# Side chains at a nanobody's interface with carbonic anhydrase

An arginine near the C-terminus of the target, a carbonic anhydrase from Actinomycetes, meets the starting nanobody in two ways: it forms a salt bridge with an aspartate and lies against a phenylalanine ring. The site around it combines strands, loops and part of a helix.

Target sequence: MHHLIEHARTFSEKIADQREEFARLAQGQQPQALFISCSDSRVIPSMFTGARPGDLFELRTAGNIVPPYQGQTACGVAGSLEFAVHALQVPDIILCGHSHCGAVQGLLREQNVQTMPLVRRWLAKAGHRTRPDEPWQTQGLGEDTAAATQRHVLTQLEHLRSYPFIARRLESGRLRLHGWYYTVETGEVLFAVPGARAFRPL

Starting nanobody (VHH): ELQLVESGGGLVQAGGSLTVSCAASGRTSSTYAMGWSRQAPGKERELVAVIFTDGGTFYADTVKGRFTISRDNAKNTLYLQMNSLKPEDTAMYYCAAAPGGSSFFSYWGQGTQVTVSG

The two are predicted to dock like this:
């Protein structure tokens, strides 16, 4: 904790030669993309994309889960999506999974989350379980964590398409969706091939 | 806006070959991943092949080894060479384009019919 406090205390001094760039941030934001990723501490979107302040509107959830659209039900995810798409009019949404994802491991091995009822309820929103008593890995996730994570990204992309304000902008060409898979140990980024259930390097 | 127009469809005997083309216009297609999808009567549209901006390719398992996607950036044209055609390859073939690394095709042509008989 001490290291984080010390760096934060002096951050304003570290950016002194960038003061005009940072001052312009008070005028508003026009992010290039909404970036949806896992809360995992090894995933730093601005680092591996080279994004600067103002470039990304970020939404981080355990397992990069996006619940399907539920109409009038408000939640932090749905509100963040609406603001990014409607208010900020981002042209792109990136949904990024990652290697060694603890949430996907919990989807594959229920014993990893048995003592965490809130986590279990959250994982149920991932859309990989059709009945409450079925194993989490059913419905095409498989057994391999890397392959399961890539399939999980594809499912979350379909959940994004269930939001009416997203679907409309996709249809009109004002919005694009991207499925990414980030390998934490190598820094490699794969993307979902349009029209296929496969990933390839950027 | 990028516009896509397919051509070269037609009737061919099983075991035969056919090339379909897609002319892009309105802007250069070189910064897009370009692809072919097909739709048979009563079936959902399925991906056939994609060629990416770096020249890499992706093929559906059902056509791998028989079909070859290529592009000529100078002519702003995409090609699909189809060999060893089977009756199940009968479909409307659509040209499509995706910006950069997008996981979603944003532009579509009107399609060209390929019919494989016998």
């Amino acid at each position: 904790m001490h290291h984080l406090i010390e760096h934060a205390r002096t951050f304003s001094e570290k950016i002194a030669d960038q003061r005009e760039e940072f001052a312009r941030l008070a005028q508003g934001q026009q992010p290039q993309a909404l970036f949806i990723s896992c809360s995992d501490s090894r995933v730093i979107p601005s680092m591996f994309t080279g994004a600067r302040p103002g470039d990304l509107f970020e939404l981080r959830t355990a397992g990069n889960i996006v619940p399907p659209y539920q109409g009038q039900t408000a939640c932090g995810v749905a509100g963040s999506l609406e603001f990014a798409v409607h208010a900020l009019q981002v042209p792109d949404i990136i949904l990024c999974g990652h290697s060694h994802c603890g949430a996907v491991q919990g989807l594959l091995r229920e014993q990893n989350v048995q003592t965490m009822p809130l986590v279990r309820r959250w994982l149920a929103k991932a859309g990989h379980r059709t009945r409450p008593d079925e194993p989490w890995q059913t419905q095409g996730l498989g057994e391999d964590t890397a392959a399961a994570t890539q399939r999980h990204v594809l499912t979350q992309l379909e959940h994004l398409r269930s939001y009416p304000f997203i679907a409309r902008r996709l249809e009109s060409g004002r919005l694009r969706l991207h499925g990414w898979y980030y390998t934490v140990e190598t820094g490699e980024v794969l993307f979902a091939v349009p029209g296929a259930r496969a990933f390839r390097p950027l | 806006e990028l516009q896509l127009v397919e051509s070269g469809g037609g009737l061919v005997q099983a075991g035969g070959s056919l090339t379909v083309s897609c002319a892009a216009s309105g802007r250069t297609s070189s910064t897009y991943a370009m692809g072919w999808s097909r739709q048979a009567p009563g079936k959902e549209r399925e991906l056939v092949a994609v060629i990416f901006t770096d020249g890499g390719t992706f093929y559906a398992d059902t056509v791998k080894g028989r079909f070859t996607i290529s592009r000529d950036n100078a002519k702003n044209t995409l090609y699909l060479q189809m060999n060893s055609l089977k009756p199940e390859d009968t479909a409307m073939y659509y040209c499509a384009a995706a910006p950069g690394g997008s996981s979603f095709f944003s532009y579509w042509g009107q399609g060209t019919q390929v019919t494989v008989s016998g």

Numbering runs sequentially along each chain, without an antibody scheme. The arginine is the target's Arg200, and its partners are Asp54 and Phe52 in the binder's CDR2. Nearby, CDR3 lies along the target strand running from Arg176 to Gly179.

All structures and binding changes described here are computed predictions, not experimental observations. Each design is built from the best one so far, called the reference, and compared with it.

## F52Q

The binder's Phe52 rests against the target's Phe191, Val193 and Arg200. Owing to F52Q, the modelled complex weakens greatly, and the starting design remains the reference. The variant cannot be placed reliably, so its contacts are unknown. A polar amide is probably a poor cover for this largely nonpolar patch.

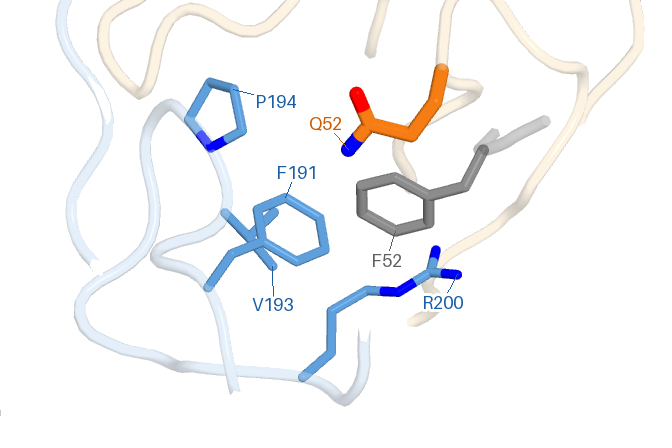
F52Q, with the old side chain in gray, the new one in orange, and target residues Phe191, Val193, Pro194 and Arg200 in blue. Each close-up shows one of several predicted models, with close polar atoms joined by dashes; the discussion ignores those that don't recur across predictions.

## F52Y/S103M

Phe52 gains a hydroxyl, while Ser103 in CDR3 becomes methionine. The serine pairs backbone to backbone with the target's Leu177, touches His178 and Ala192, and hydrogen-bonds to the backbones of Gly179 and Ala192. F52Y/S103M is likely a large setback and is dropped. No dependable structure emerges. Methionine may crowd the serine's niche, but the two effects cannot be separated.

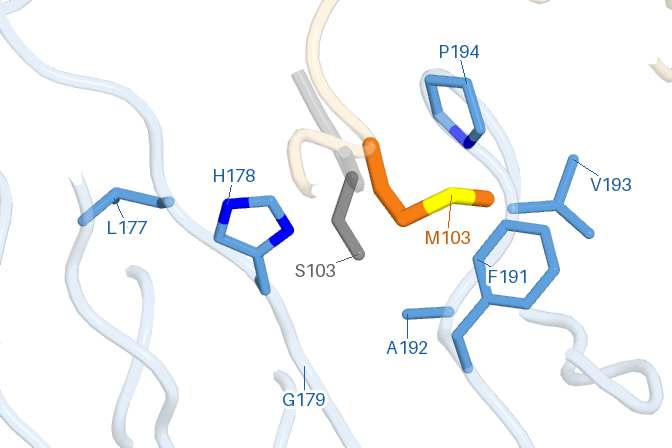
S103M, laid onto the earlier design's pose, among target residues Leu177, His178, Gly179 and Ala192.

## F104Y

Phe104 in CDR3 leans on the target's helical Arg161. Variant F104Y has higher predicted affinity than the reference and replaces it. Tyr104 keeps the arginine contact and also reaches the target's Leu170. The slightly longer aromatic side chain plausibly covers this surface more fully.

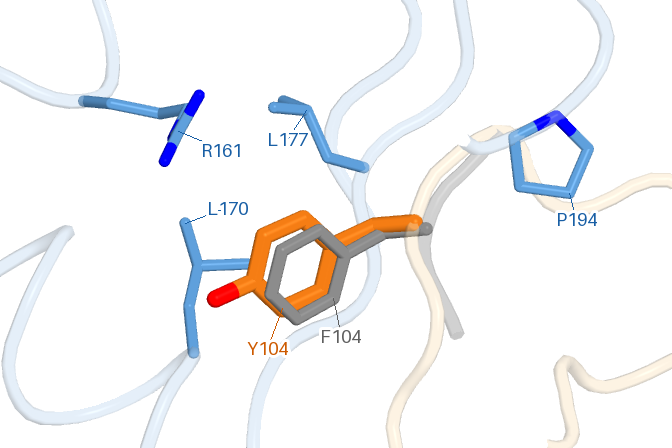
F104Y beside target residues Arg161, Leu170, Leu177 and Pro194.

## F52L/Y104F

Leucine replaces Phe52 over the target's Phe191, Val193 and Arg200, and Tyr104, against Arg161 and Leu170, reverts to phenylalanine. Owing to this pair, the complex is predicted to weaken, so the reference stands.

Leu52 loses the target's Val193, which the binder's Val50 now touches. Phe104 keeps Arg161 but trades Leu170 for Leu157 and Leu177. Undoing F104Y could explain the decline, leaving leucine's own effect unresolved.

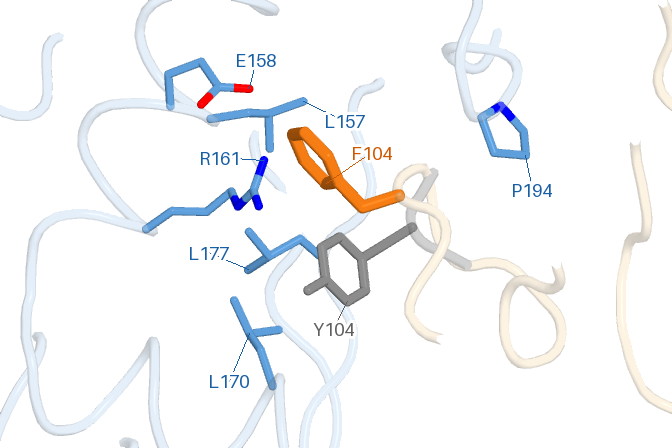
Y104F among target residues Leu157, Arg161, Leu170 and Leu177.

## S103T/F105N

Ser103 gains a methyl group beside the target's Gly179 and Ala192, and Phe105, which covers the target's Pro194, becomes asparagine. The combination is likely a major setback and is not kept.

Thr103 retains the bonds to Leu177 and Gly179 and reaches Leu157, but loses the bond to Ala192. Asn105 only grazes Pro194 and Gly195, while the binder's Tyr104 shifts from Leu170 to Leu157 and Glu158. Either the missing hydrogen bond or the lost contact between ring and proline could be costly.

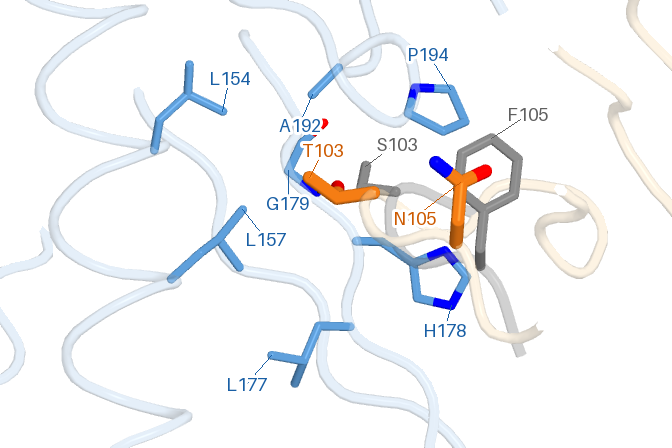
S103T/F105N with target residues Leu157, Leu177, Gly179, Ala192 and Pro194.

## F52L/G101L

Leucine again replaces Phe52 on its nonpolar patch, and also replaces Gly101 in CDR3, which scarcely reaches the target's His178 and Phe191. Predicted affinity is higher, and this design becomes the reference.

Leu52 holds the target's Phe191, Val193 and Arg200, while Leu101 settles against Phe191 and Leu202. The binder's Val50 and Phe58 pick up Val193 and Arg200 respectively, though its Ser102 loses a hydrogen bond to the Leu177 backbone. Burying more nonpolar surface is a reasonable explanation, but neither substitution is tested alone.

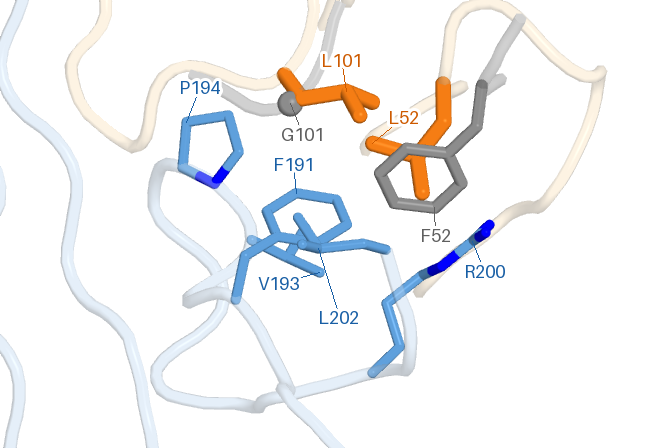
F52L/G101L with target residues Phe191, Val193, Arg200 and Leu202.

## S103I

Ser103, hydrogen-bonded to the target's backbone, becomes a branched hydrocarbon. Owing to S103I, the computed complex weakens, and serine stays.

Ile103 keeps the backbone pairing with Leu177 and touches Leu157 and Ala192, but the bonds to Gly179 and Ala192 vanish. The binder's Leu52, Leu101 and Tyr104 also lose contacts, although Tyr104 finds the target's Glu158 and Leu177. Added bulk apparently cannot repay the loss of the hydroxyl.

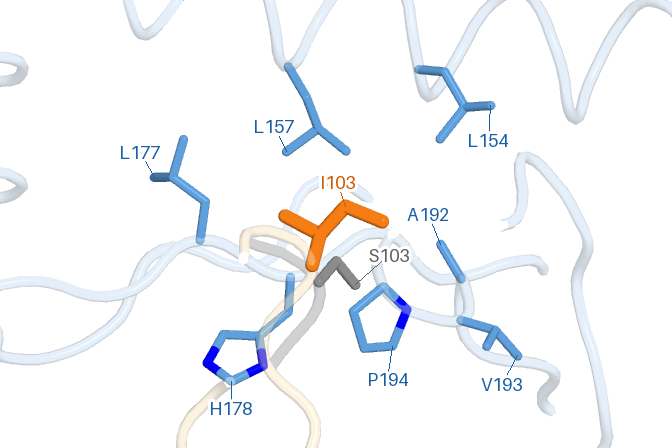
S103I among target residues Leu157, Leu177, His178 and Ala192.

## L52Q/P99W

Leu52 lies on the target's Phe191, Val193 and Arg200, and Pro99 in CDR3 touches Arg176. L52Q/P99W is likely a severe setback, and neither substitution is retained.

Gln52 merely brushes Phe191 and Arg200, Trp99 finds no partner beyond Arg176, and the binder's Leu101 leaves Leu202. The result echoes F52Q, suggesting a need for nonpolar character at position 52, though tryptophan may contribute.

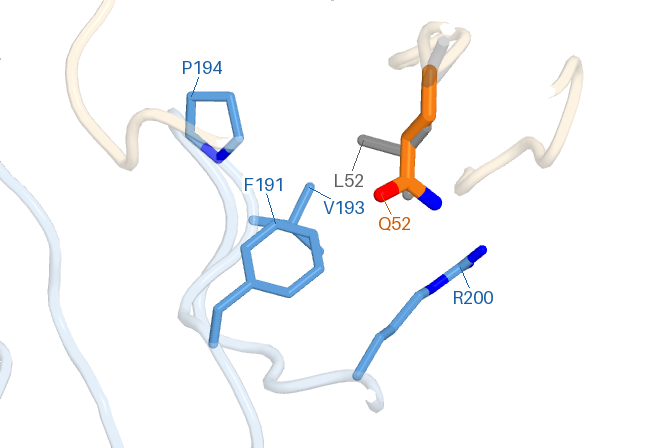
L52Q facing target residues Phe191, Val193 and Arg200.

## S102G

The binder's Ser102 sits against the target's Arg176, and glycine removes its side chain. Variant S102G has far lower predicted affinity, leaving the reference unchanged. Gly102 makes only glancing contacts, including with the target's Leu177, His178 and Phe191. Besides giving up the arginine contact, glycine may make the loop more flexible and so costlier to hold in its bound shape.

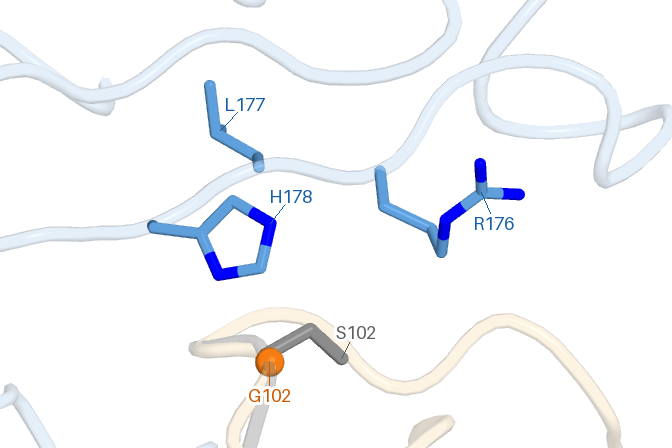
S102G beside target residues Arg176, Leu177 and His178.

## S106N

Ser106 in CDR3 has no lasting contact with the target. Owing to S106N, the modelled complex strengthens, and the substitution joins the reference.

Asn106 hydrogen-bonds to the backbones of the target's Leu170 and Leu175, and the binder's Ser102 gains contact with His178. The longer amide side chain seems able to bridge backbone groups where the target's helix gives way to a loop.

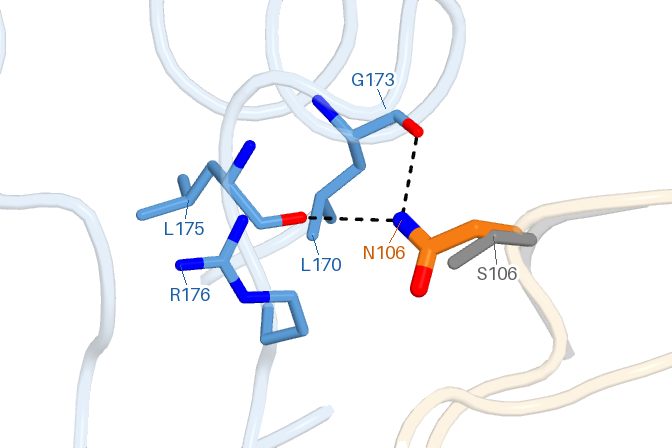
S106N near target residues Leu170, Gly173, Leu175 and Arg176.

## S103I with Asn106 present

Isoleucine again replaces Ser103, which still bonds to the target's backbone at Leu177, Gly179 and Ala192. Here S103I is likely a large setback, and it is discarded.

Of those bonds, only the pairing with Leu177 survives. The binder's Leu52, Leu101 and Ser102 lose Val193, Leu202 and His178 respectively, which suggests that bulk here disturbs the wider interface.

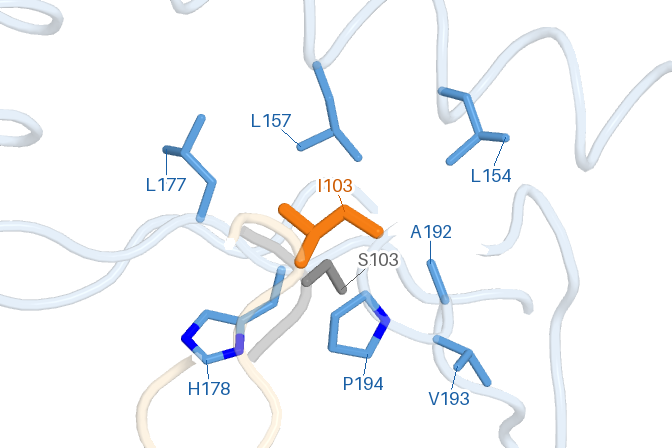
S103I with target residues Leu157, Leu177, His178, Ala192 and Val193.

## S103N

Ser103, nestled against the target's His178 and Ala192, now becomes a larger residue that is still polar. Variant S103N has lower expected affinity than the reference and is set aside.

Asn103 keeps the Leu177 pairing and bonds to the backbones of Ala192 and Val193, but misses Gly179. The binder's Leu101 loses Leu202, and its Asn106 loses the bond to Leu175. Polarity alone appears insufficient, so small size probably matters too.

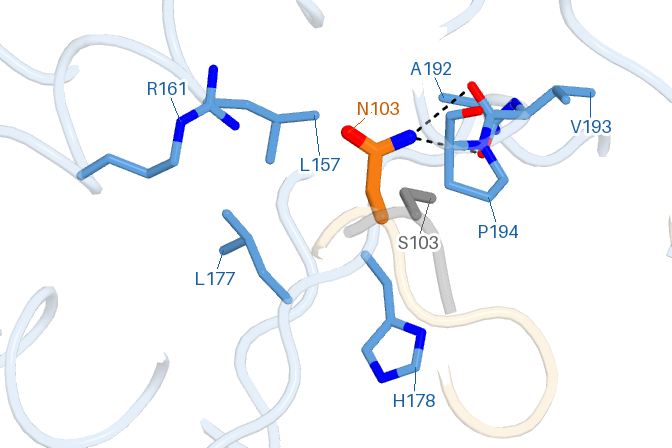
S103N among target residues Leu157, Leu177, Ala192 and Val193.

## S102Q

The binder's Ser102 touches the target's Arg176 and His178. Owing to S102Q, the complex is predicted to weaken, so serine remains.

Gln102 keeps both contacts and adds a hydrogen bond to the Leu177 backbone. Elsewhere, the binder's Phe105 gains Gly195 and its Phe58 loses Ala196. These contacts do not readily explain the decline, a reminder that an extra hydrogen bond guarantees nothing.

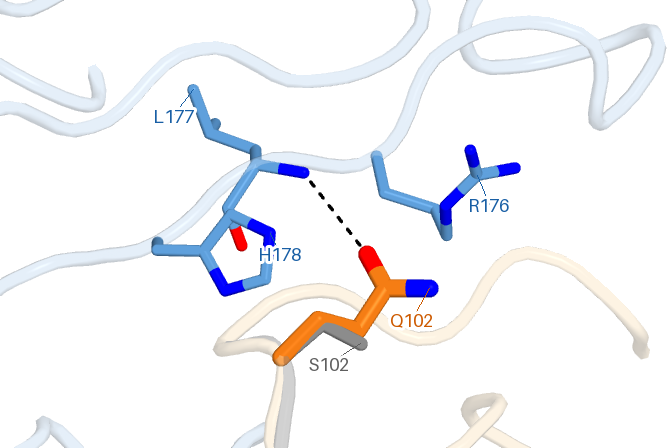
S102Q alongside target residues Arg176, Leu177 and His178.

## P99D/N106S

Pro99, beside the target's Arg176, becomes aspartate, while Asn106, bridging the target's Leu170 and Leu175, returns to serine. The pair is likely a setback and is not carried forward.

Asp99 touches Arg176 without forming a salt bridge, and Ser106 bonds only to Leu170. Reversing S106N may account for the loss, but the aspartate's share is unknown.

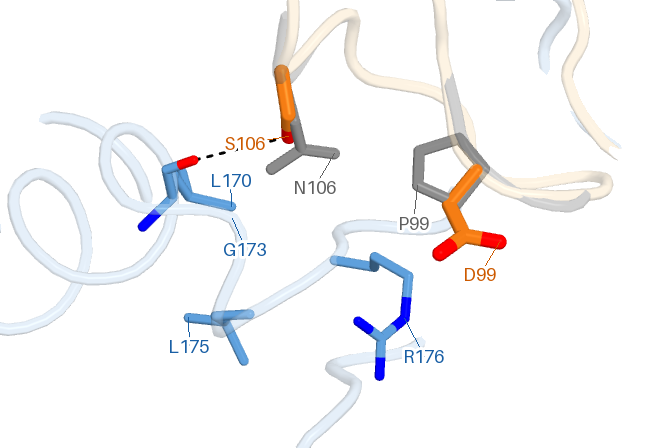
P99D/N106S with target residues Leu170, Gly173, Leu175 and Arg176.

## Y104S

The binder's Tyr104 spans the target's Arg161 and Leu170, and serine offers a hydroxyl without the ring. Computed affinity is lower for Y104S, so tyrosine stays. Ser104 hydrogen-bonds to the Leu177 backbone but gives up both helix contacts. Together with the phenylalanine comparison, this suggests that tyrosine's ring and its full reach both count.

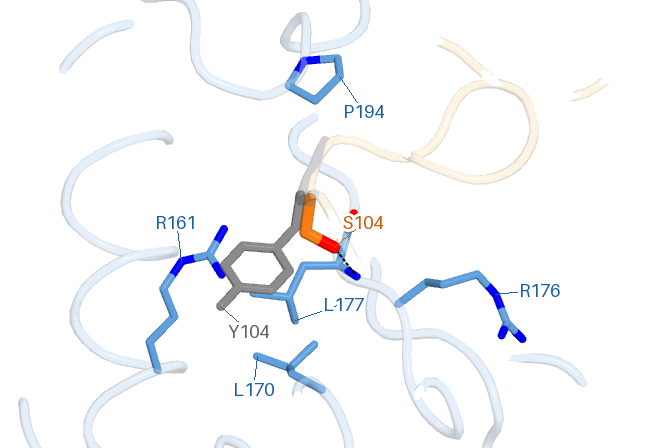
Y104S near target residues Arg161, Leu170 and Leu177.

## P99E

Glutamate puts a negative charge where the binder's Pro99 meets the target's Arg176. With P99E, the modelled complex stays about as strong as before, and the reference keeps proline.

Glu99 forms a salt bridge with Arg176, while the binder's Ser102 loses His178. The attraction may be offset by the cost of stripping water from the charges or of losing proline's rigidity.

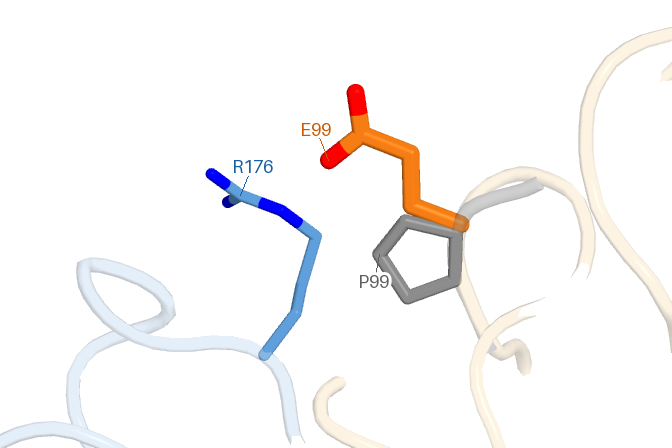
P99E beside target residue Arg176.

## S102E/Y104E

Glutamates replace Ser102, next to the target's Arg176 and His178, and Tyr104, next to its Arg161 and Leu170. S102E/Y104E is likely a major setback, and the reference holds.

The predicted placement is too uncertain to reveal contacts. Nearby arginines might seem to invite acidic partners, but lengthening residue 102 and removing the ring at 104 are each unfavorable in earlier designs and may both hurt here.

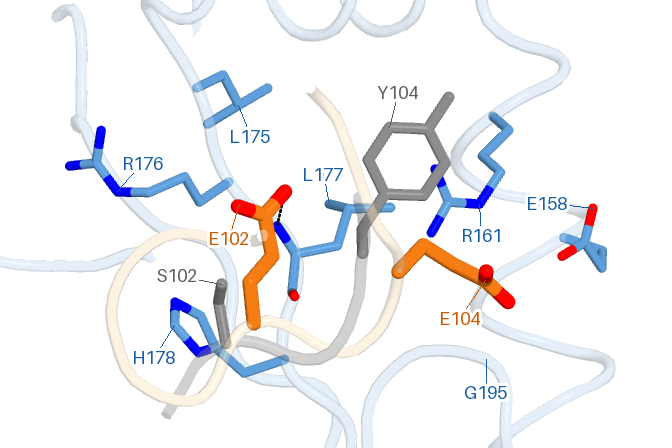
S102E/Y104E with target residues Glu158, Arg161, Arg176 and His178.

## F52L/G101L/F104Y/S106N

The best design of the series carries these four substitutions. It is predicted to bind far better than the starting nanobody, and its interface is modelled with confidence.

Final sequence: ELQLVESGGGLVQAGGSLTVSCAASGRTSSTYAMGWSRQAPGKERELVAVILTDGGTFYADTVKGRFTISRDNAKNTLYLQMNSLKPEDTAMYYCAAAPGLSSYFNYWGQGTQVTVSG

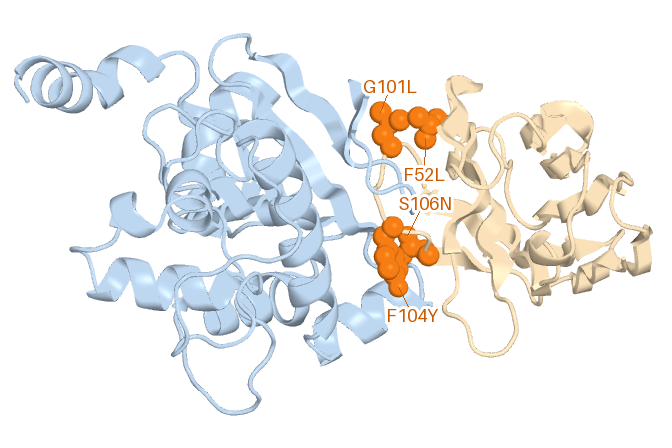
The whole final complex, with the target in pale blue, the binder in pale orange and the side chains that differ from the start as orange spheres.

## What this target wants from a binder

The predictions favor nonpolar cover over the target's Phe191, Val193 and Leu202, supplied by the binder's Val50, Leu52, Phe58 and Leu101. Alongside, Asp54 pairs with the target's Arg200, while Leu47, Ala98 and Phe105 line the target loop from Pro194 to Ala196. None of these flanking contacts is tested in isolation.

In CDR3, they favor a close match of size and chemistry: serine at 102 against the strand, serine at 103 to bond with the target's backbone, tyrosine at 104 across Arg161 and Leu170, and asparagine at 106 to bridge Leu170 and Leu175. Position 99 accepts proline or glutamate about equally.

The predictions argue against glutamine at 52, glycine or a long polar side chain at 102, larger residues at 103 and loss of the ring at 104. They reward a new hydrogen bond or salt bridge only some of the time, so each should be weighed against the fit it disturbs.